User: The target is the Veg protein from Fructilactobacillus, and the binder is a nanobody, numbered sequentially.

Target sequence: MNLPDIKSWIKGHLGSDIKVTEQAGRKRTNEYEGVLSEVFPAVFIVDLESNEQPAQASFTYSKILTEDIEVTFINKD

Starting nanobody: QVQLVESGGGLVQAGGSLRLSCAASGSISNIFLMGWYRQAPGKQRELVAAIFDDGEIDYADSVKGRFTISRDNAKNTVYLQMNSLKPGDTAVYYCNLKLSEGHLLPAYWGQGTQVTVSS

Modelled complex:
């Protein structure tokens, strides 16, 4: 997928449950789960699940293109 | 730790102009974005305009060409110049500040200011 296709794909899932897996080096990953709450030209925003307090996180579309992050949508209609 | 002070709302005729201001104070570190959202009765809150730390700007399609967002970095203040106002712009306008802590975006909201556009 090219970058415009990635942006359109993310925008089409606005409001869906989302999981973002980020490569952290040395065969390690960071995982972020929540709801895709906003999309902007360069980044998208996830409302994170939190045990203590709500938080938001940002990710760039270019990191999907480079495979630095992997995005999975859950129960998207 | 962060306080947002909004000003500039009010009642205006259609075709008129208003300028909103929002000053952020307190423990402000890395700003991710400052912006304006609005909510009309019975509707979901929507983005109006945002300005990012790198100066990139995003406008809602419904206000593009009529509203201008700007920022004074020295004062941590964001402005919204609203021209050619329409009755459909009637809403409570909220200032939003998102900071950046790695991927995390701690967010702060103003109390909101009413903008009413009469026909």

Advisor: All structures and outcomes here are computed, and no experiment supports them.

User: What does L105K do in the nanobody's CDR3?

Advisor: It is predicted to be harmful. L105 lies against target I45, Q56, A57 and S58, with a backbone hydrogen bond to Q56. The lysine mutant has no reliable placement, perhaps because its charge suits this snug site poorly.

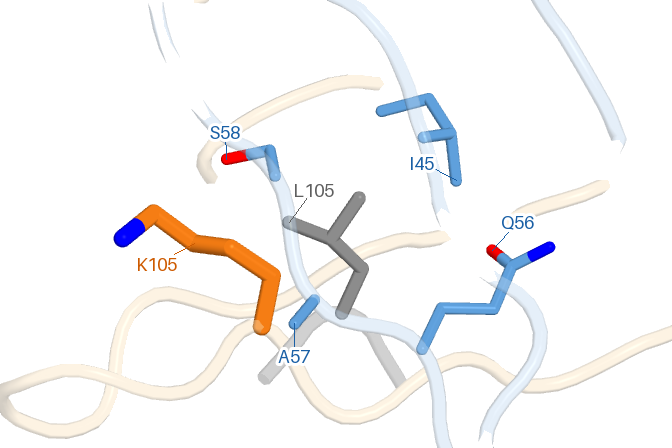
L105K beside target I45, Q56, A57 and S58, with the old side chain gray, the new one orange and target residues blue. Only one of the repeated predictions is pictured each time, with dashes for its possible hydrogen bonds; the text goes by what most predictions agree on, which may be fewer bonds.

User: And L104E/L105H?

Advisor: The pair is predicted to be harmful. Binder L104 only grazes target L48, Q56 and A57, while L105 is well seated. With both made polar, the binding mode becomes uncertain, and the blame cannot be divided.

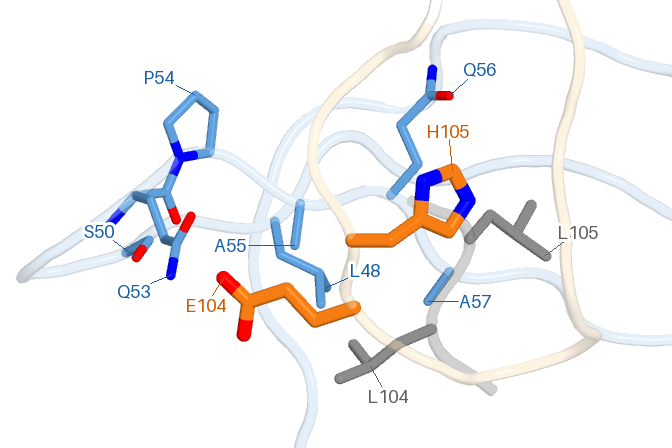
L104E/L105H laid onto the earlier pose, near target L48, P54, Q56 and A57.

User: What about K98R/H103N, also in CDR3?

Advisor: This mutant is predicted to be harmless, with no real gain. R98 keeps the salt bridge to target E38 and adds a hydrogen bond to Q56. N103 loses histidine's packing against target E22, Y32 and F59, but hydrogen-bonds to E22 and Y32 and keeps the backbone pairing with S58. The starting sequence remains the working design.

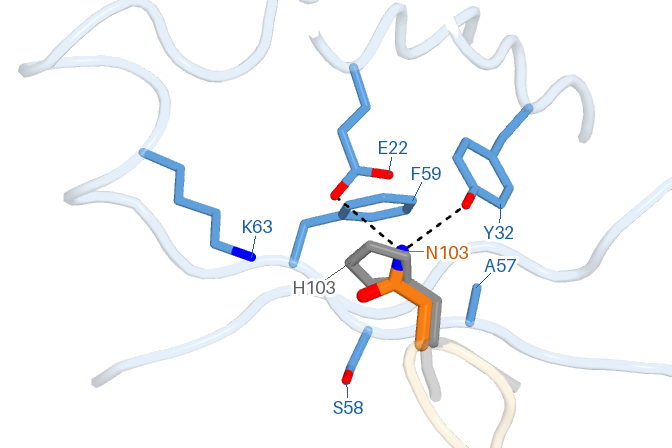
H103N among target E22, Y32, S58 and F59.

User: How does F52Y/D58F fare in CDR2?

Advisor: The prediction is that it is harmful. Both original side chains rest on target F40, and binder D58 also meets P41. With the added bulk, no dependable complex emerges. Crowding is plausible, though either edit could be responsible.

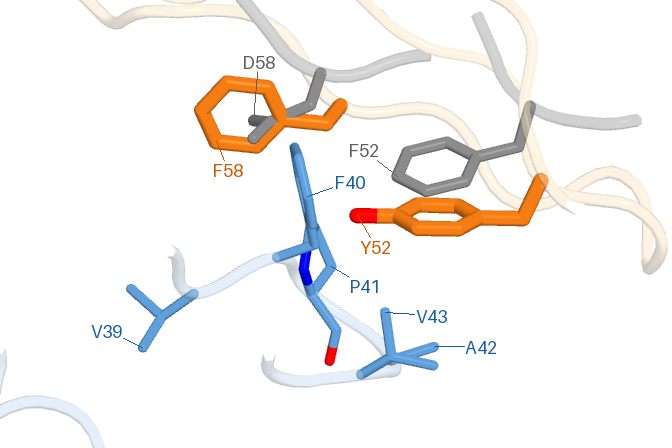
F52Y/D58F near target F40, P41 and V43.

User: What happens with F32L/P106R?

Advisor: It is predicted to be very helpful and becomes the working design. In CDR1, F32 presses against target I45 and S58, which the smaller leucine only brushes. Binder position 106 makes no lasting contact before or after. The contacts do not explain the gain, and neither edit can take sole credit.

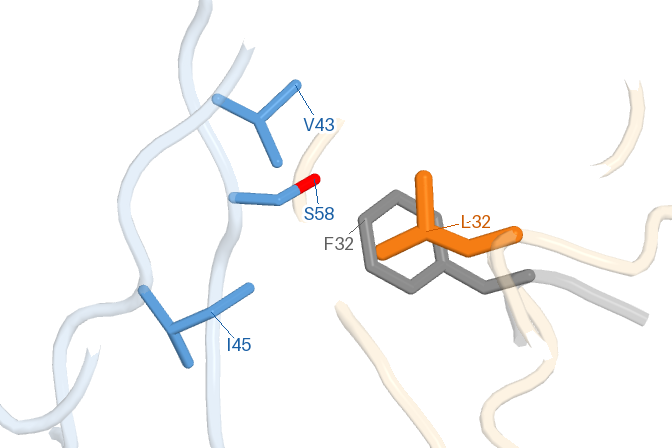
F32L beside target V43, I45 and S58.

User: And L105E on that background?

Advisor: It is predicted to be very harmful. Leucine's fit along target I45 and Q56 to S58 gives way to an unresolved pose. Burying a carboxylate there is probably costly.

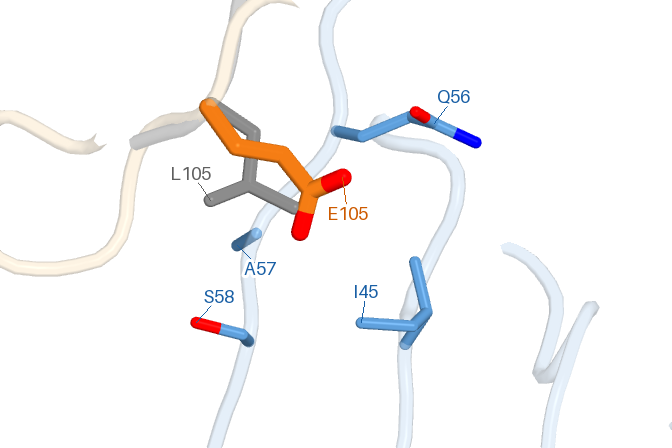
L105E near target I45, Q56, A57 and S58.

User: What does R106S do?

Advisor: This edit is predicted to be harmless, changing little, and is not kept. Neither side chain holds on to the target, which suggests the earlier gain does not require arginine.

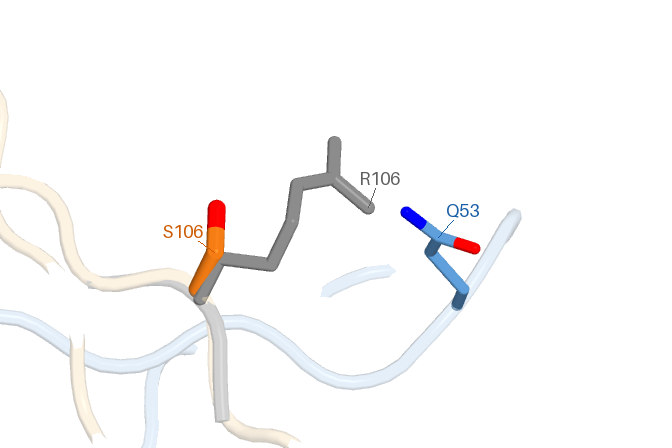
R106S with target Q53.

User: How about F52W?

Advisor: Tryptophan here is predicted to be very harmful. It touches target F40 and V43, just as phenylalanine does in the working design, so the contacts leave the loss unexplained. The larger ring may fit less comfortably.

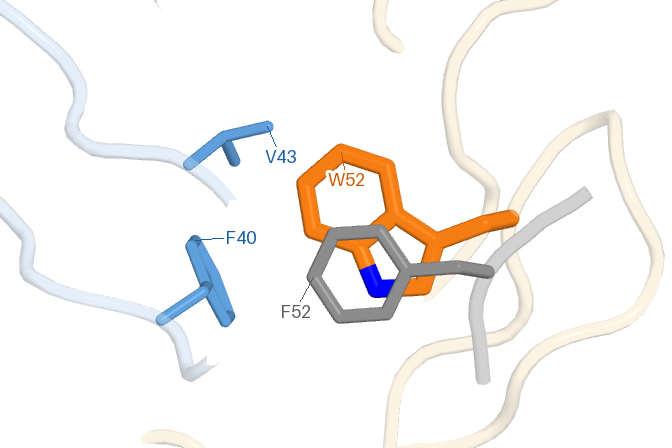
F52W against target F40 and V43.

User: And A107V, in CDR3?

Advisor: It is predicted to be helpful and joins the working design. Alanine scarcely reaches target Q56, whereas valine settles against it. The extra methyl groups probably fill a small gap.

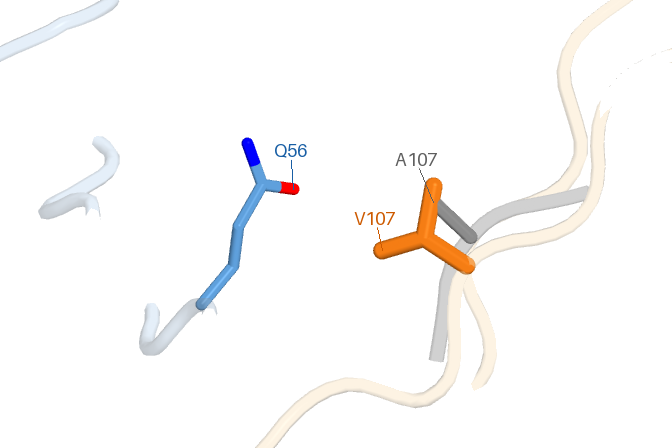
A107V beside target Q56.

User: What comes of E56F/V107L?

Advisor: Together they are predicted to be harmful. Binder position 56, in CDR2, still meets target P41, and 107 still meets target Q56, so the larger side chains find no new partners. Binder H103 also loses its packing against target E22, hinting at a shift in the loop.

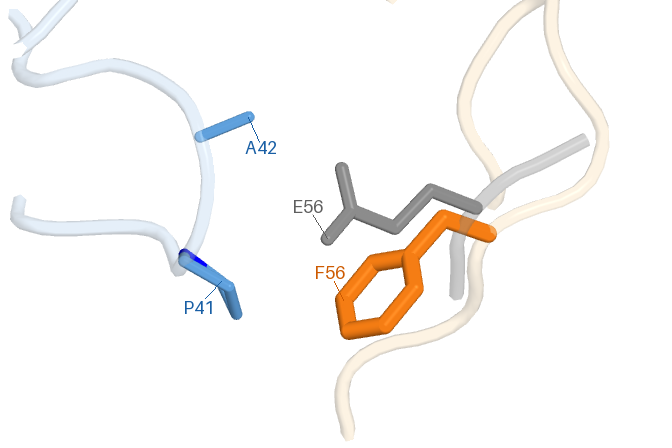
E56F near target P41 and A42.

User: What about L32Q/L105T?

Advisor: That mutant is predicted to be very harmful, and its position on the target is uncertain. Both leucines lie by target I45 and S58, L32 only loosely. Polar replacements may weaken this nonpolar contact, though their effects cannot be separated.

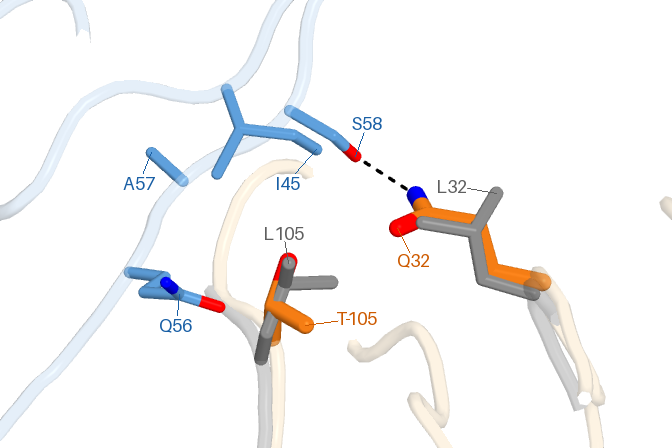
L32Q/L105T near target I45, Q56, A57 and S58.

User: And L105H alone?

Advisor: By itself it is predicted to be very harmful. Histidine keeps the backbone bond to target Q56, lies along Q56 to S58 and adds hydrogen bonds to S58, but loses I45. The polar bonds apparently cannot replace leucine's fit.

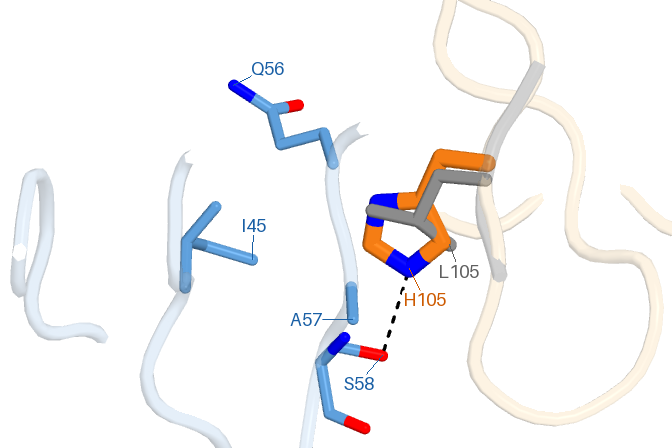
L105H beside target I45, Q56, A57 and S58.

User: How does L105F/R106Q fare?

Advisor: It is predicted to be very harmful, leaving no trustworthy pose. Binder R106 has no stable contact to lose, so suspicion falls on replacing L105 against the target strand.

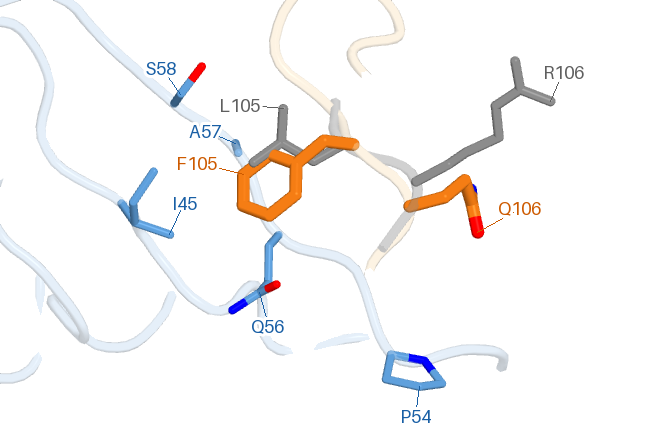
L105F/R106Q near target I45, P54, Q56, A57 and S58.

User: What does L105F do without R106Q?

Advisor: This too is predicted to be very harmful, again without a settled pose, so the phenylalanine is enough to cause the loss. Being hydrophobic seems insufficient beside target I45 and A57, where shape probably matters as well.

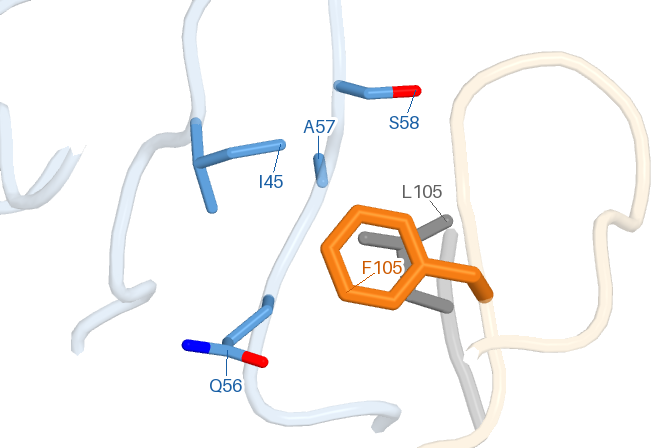
L105F with target I45, Q56, A57 and S58.

User: And L105R?

Advisor: Arginine is predicted to be very harmful. No convincing arrangement replaces leucine's contacts with target I45 and Q56 to S58. A long, charged side chain is probably hard to accommodate there.

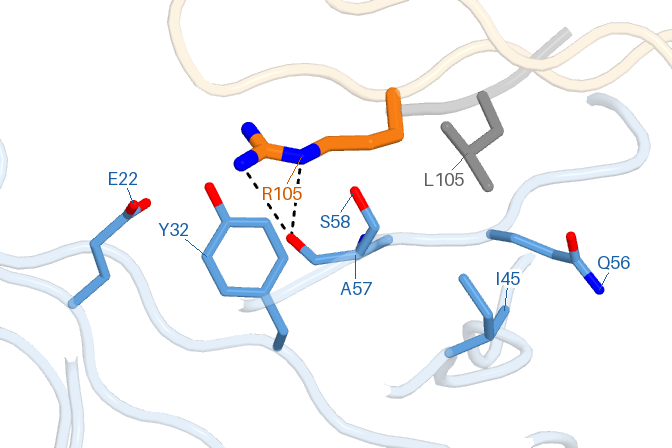
L105R near target E22, Y32, I45 and Q56 to S58.

User: What about H103V/L104K?

Advisor: The pair is predicted to be harmless, about level with the working design, and is not kept. V103 gives up target E22 but retains Y32, F59 and the backbone pairing with S58. K104 trades several glancing contacts for firmer contact with target L48. The hydrogen bond to E22 thus looks dispensable.

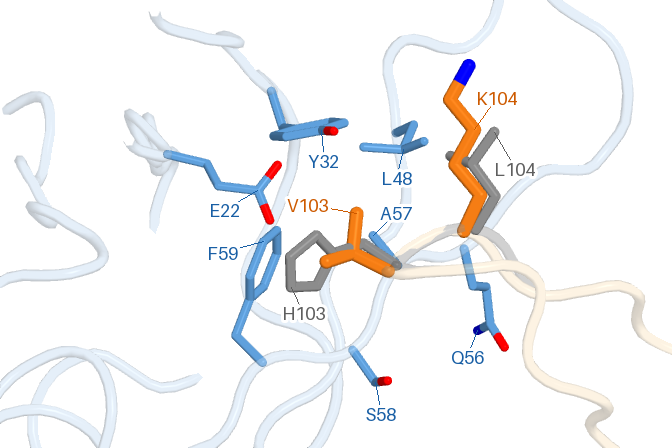
H103V/L104K among target E22, Y32, L48, S58 and F59.

User: And K98R/H103P?

Advisor: It is predicted to be helpful, and both edits enter the working design. R98 bonds to target E38 and Q56, as K98 also does by now. P103 loses target E22 but sits against Y32 and F59 and keeps the backbone bond to S58. Proline may stiffen the loop usefully, though its contribution is not isolated.

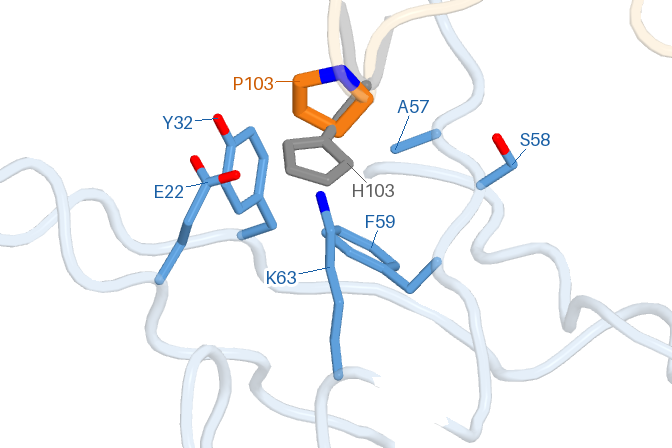
H103P beside target E22, Y32, S58 and F59.

User: What happens with P103Y/L105F?

Advisor: This mutant is predicted to be very harmful. Y103 adds hydrogen bonds to target E22 and K63, and F105 reaches I45, which L105 no longer does. But the backbone bond from 105 to target Q56 disappears. Binder R98 and V107 also lose their hold on Q56, and L104 its packing on target Y32, suggesting the rings displace the loop.

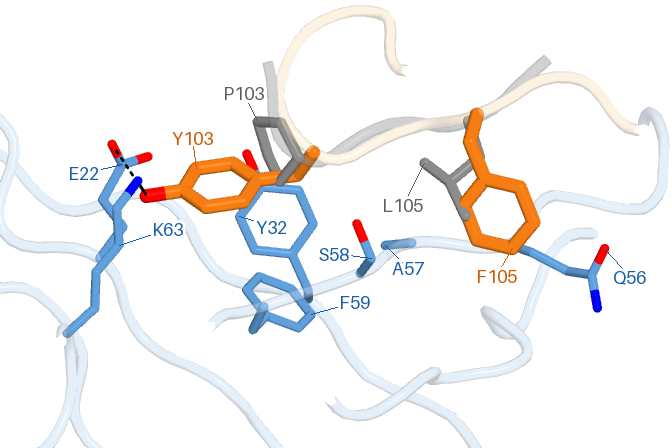
P103Y/L105F among target E22, Y32, Q56, S58, F59 and K63.

User: And P103H/L105I?

Advisor: It is predicted to be harmful. H103 regains its contacts with target E22, while I105 keeps leucine's contacts along Q56 to S58, including the backbone bond. The contacts do not account for the loss, which could reflect proline's removal, isoleucine's different branching, or both.

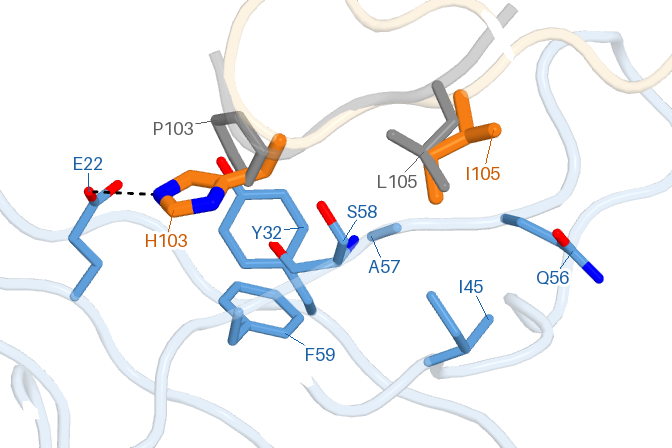
P103H/L105I near target E22, Y32, Q56, S58 and F59.

User: Which design comes out best?

Advisor: The one carrying F32L/K98R/H103P/P106R/A107V. It is predicted to be far better than the start, with a confidently modelled interface.

Final sequence: QVQLVESGGGLVQAGGSLRLSCAASGSISNILLMGWYRQAPGKQRELVAAIFDDGEIDYADSVKGRFTISRDNAKNTVYLQMNSLKPGDTAVYYCNLRLSEGPLLRVYWGQGTQVTVSS

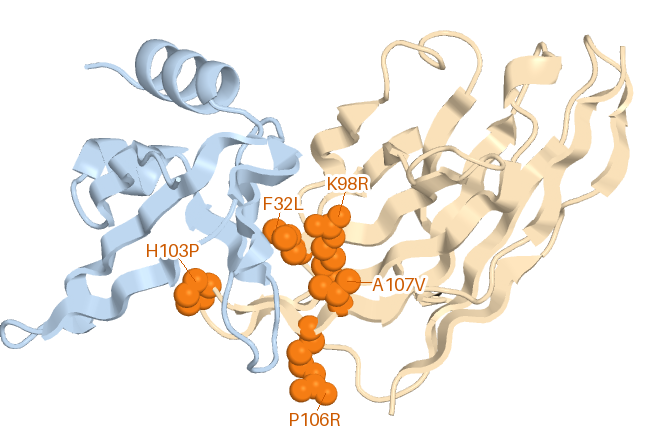
The final complex, with the target pale blue, the binder pale orange and the changed side chains as orange spheres.

User: What does this target want from a binder?

Advisor: The predictions favor a CDR3 that lies along the target's Q56 to F59 strand, with backbone bonds from binder 103 to S58 and from 105 to Q56. Leucine is preferred at 105, where every mutant with a charged, polar, aromatic or differently branched replacement fares worse. Valine at 107 suits target Q56. Position 103 is more tolerant, with proline against target Y32 and F59 in the best design, and 106 accepts serine as readily as arginine.

Target E38 pairs with a positive side chain at binder 98 and a hydrogen bond from framework Y37. Target F40 is surrounded by binder L33, L47, F52 and D58, while binder E56 and D58 cover P41. At binder 32, the best design has leucine, though its benefit is not separated from the change at 106.

The predictions argue against enlarging binder F52, against added CDR2 bulk in the combinations tried, and against trading the fit of L105 for extra hydrogen bonds.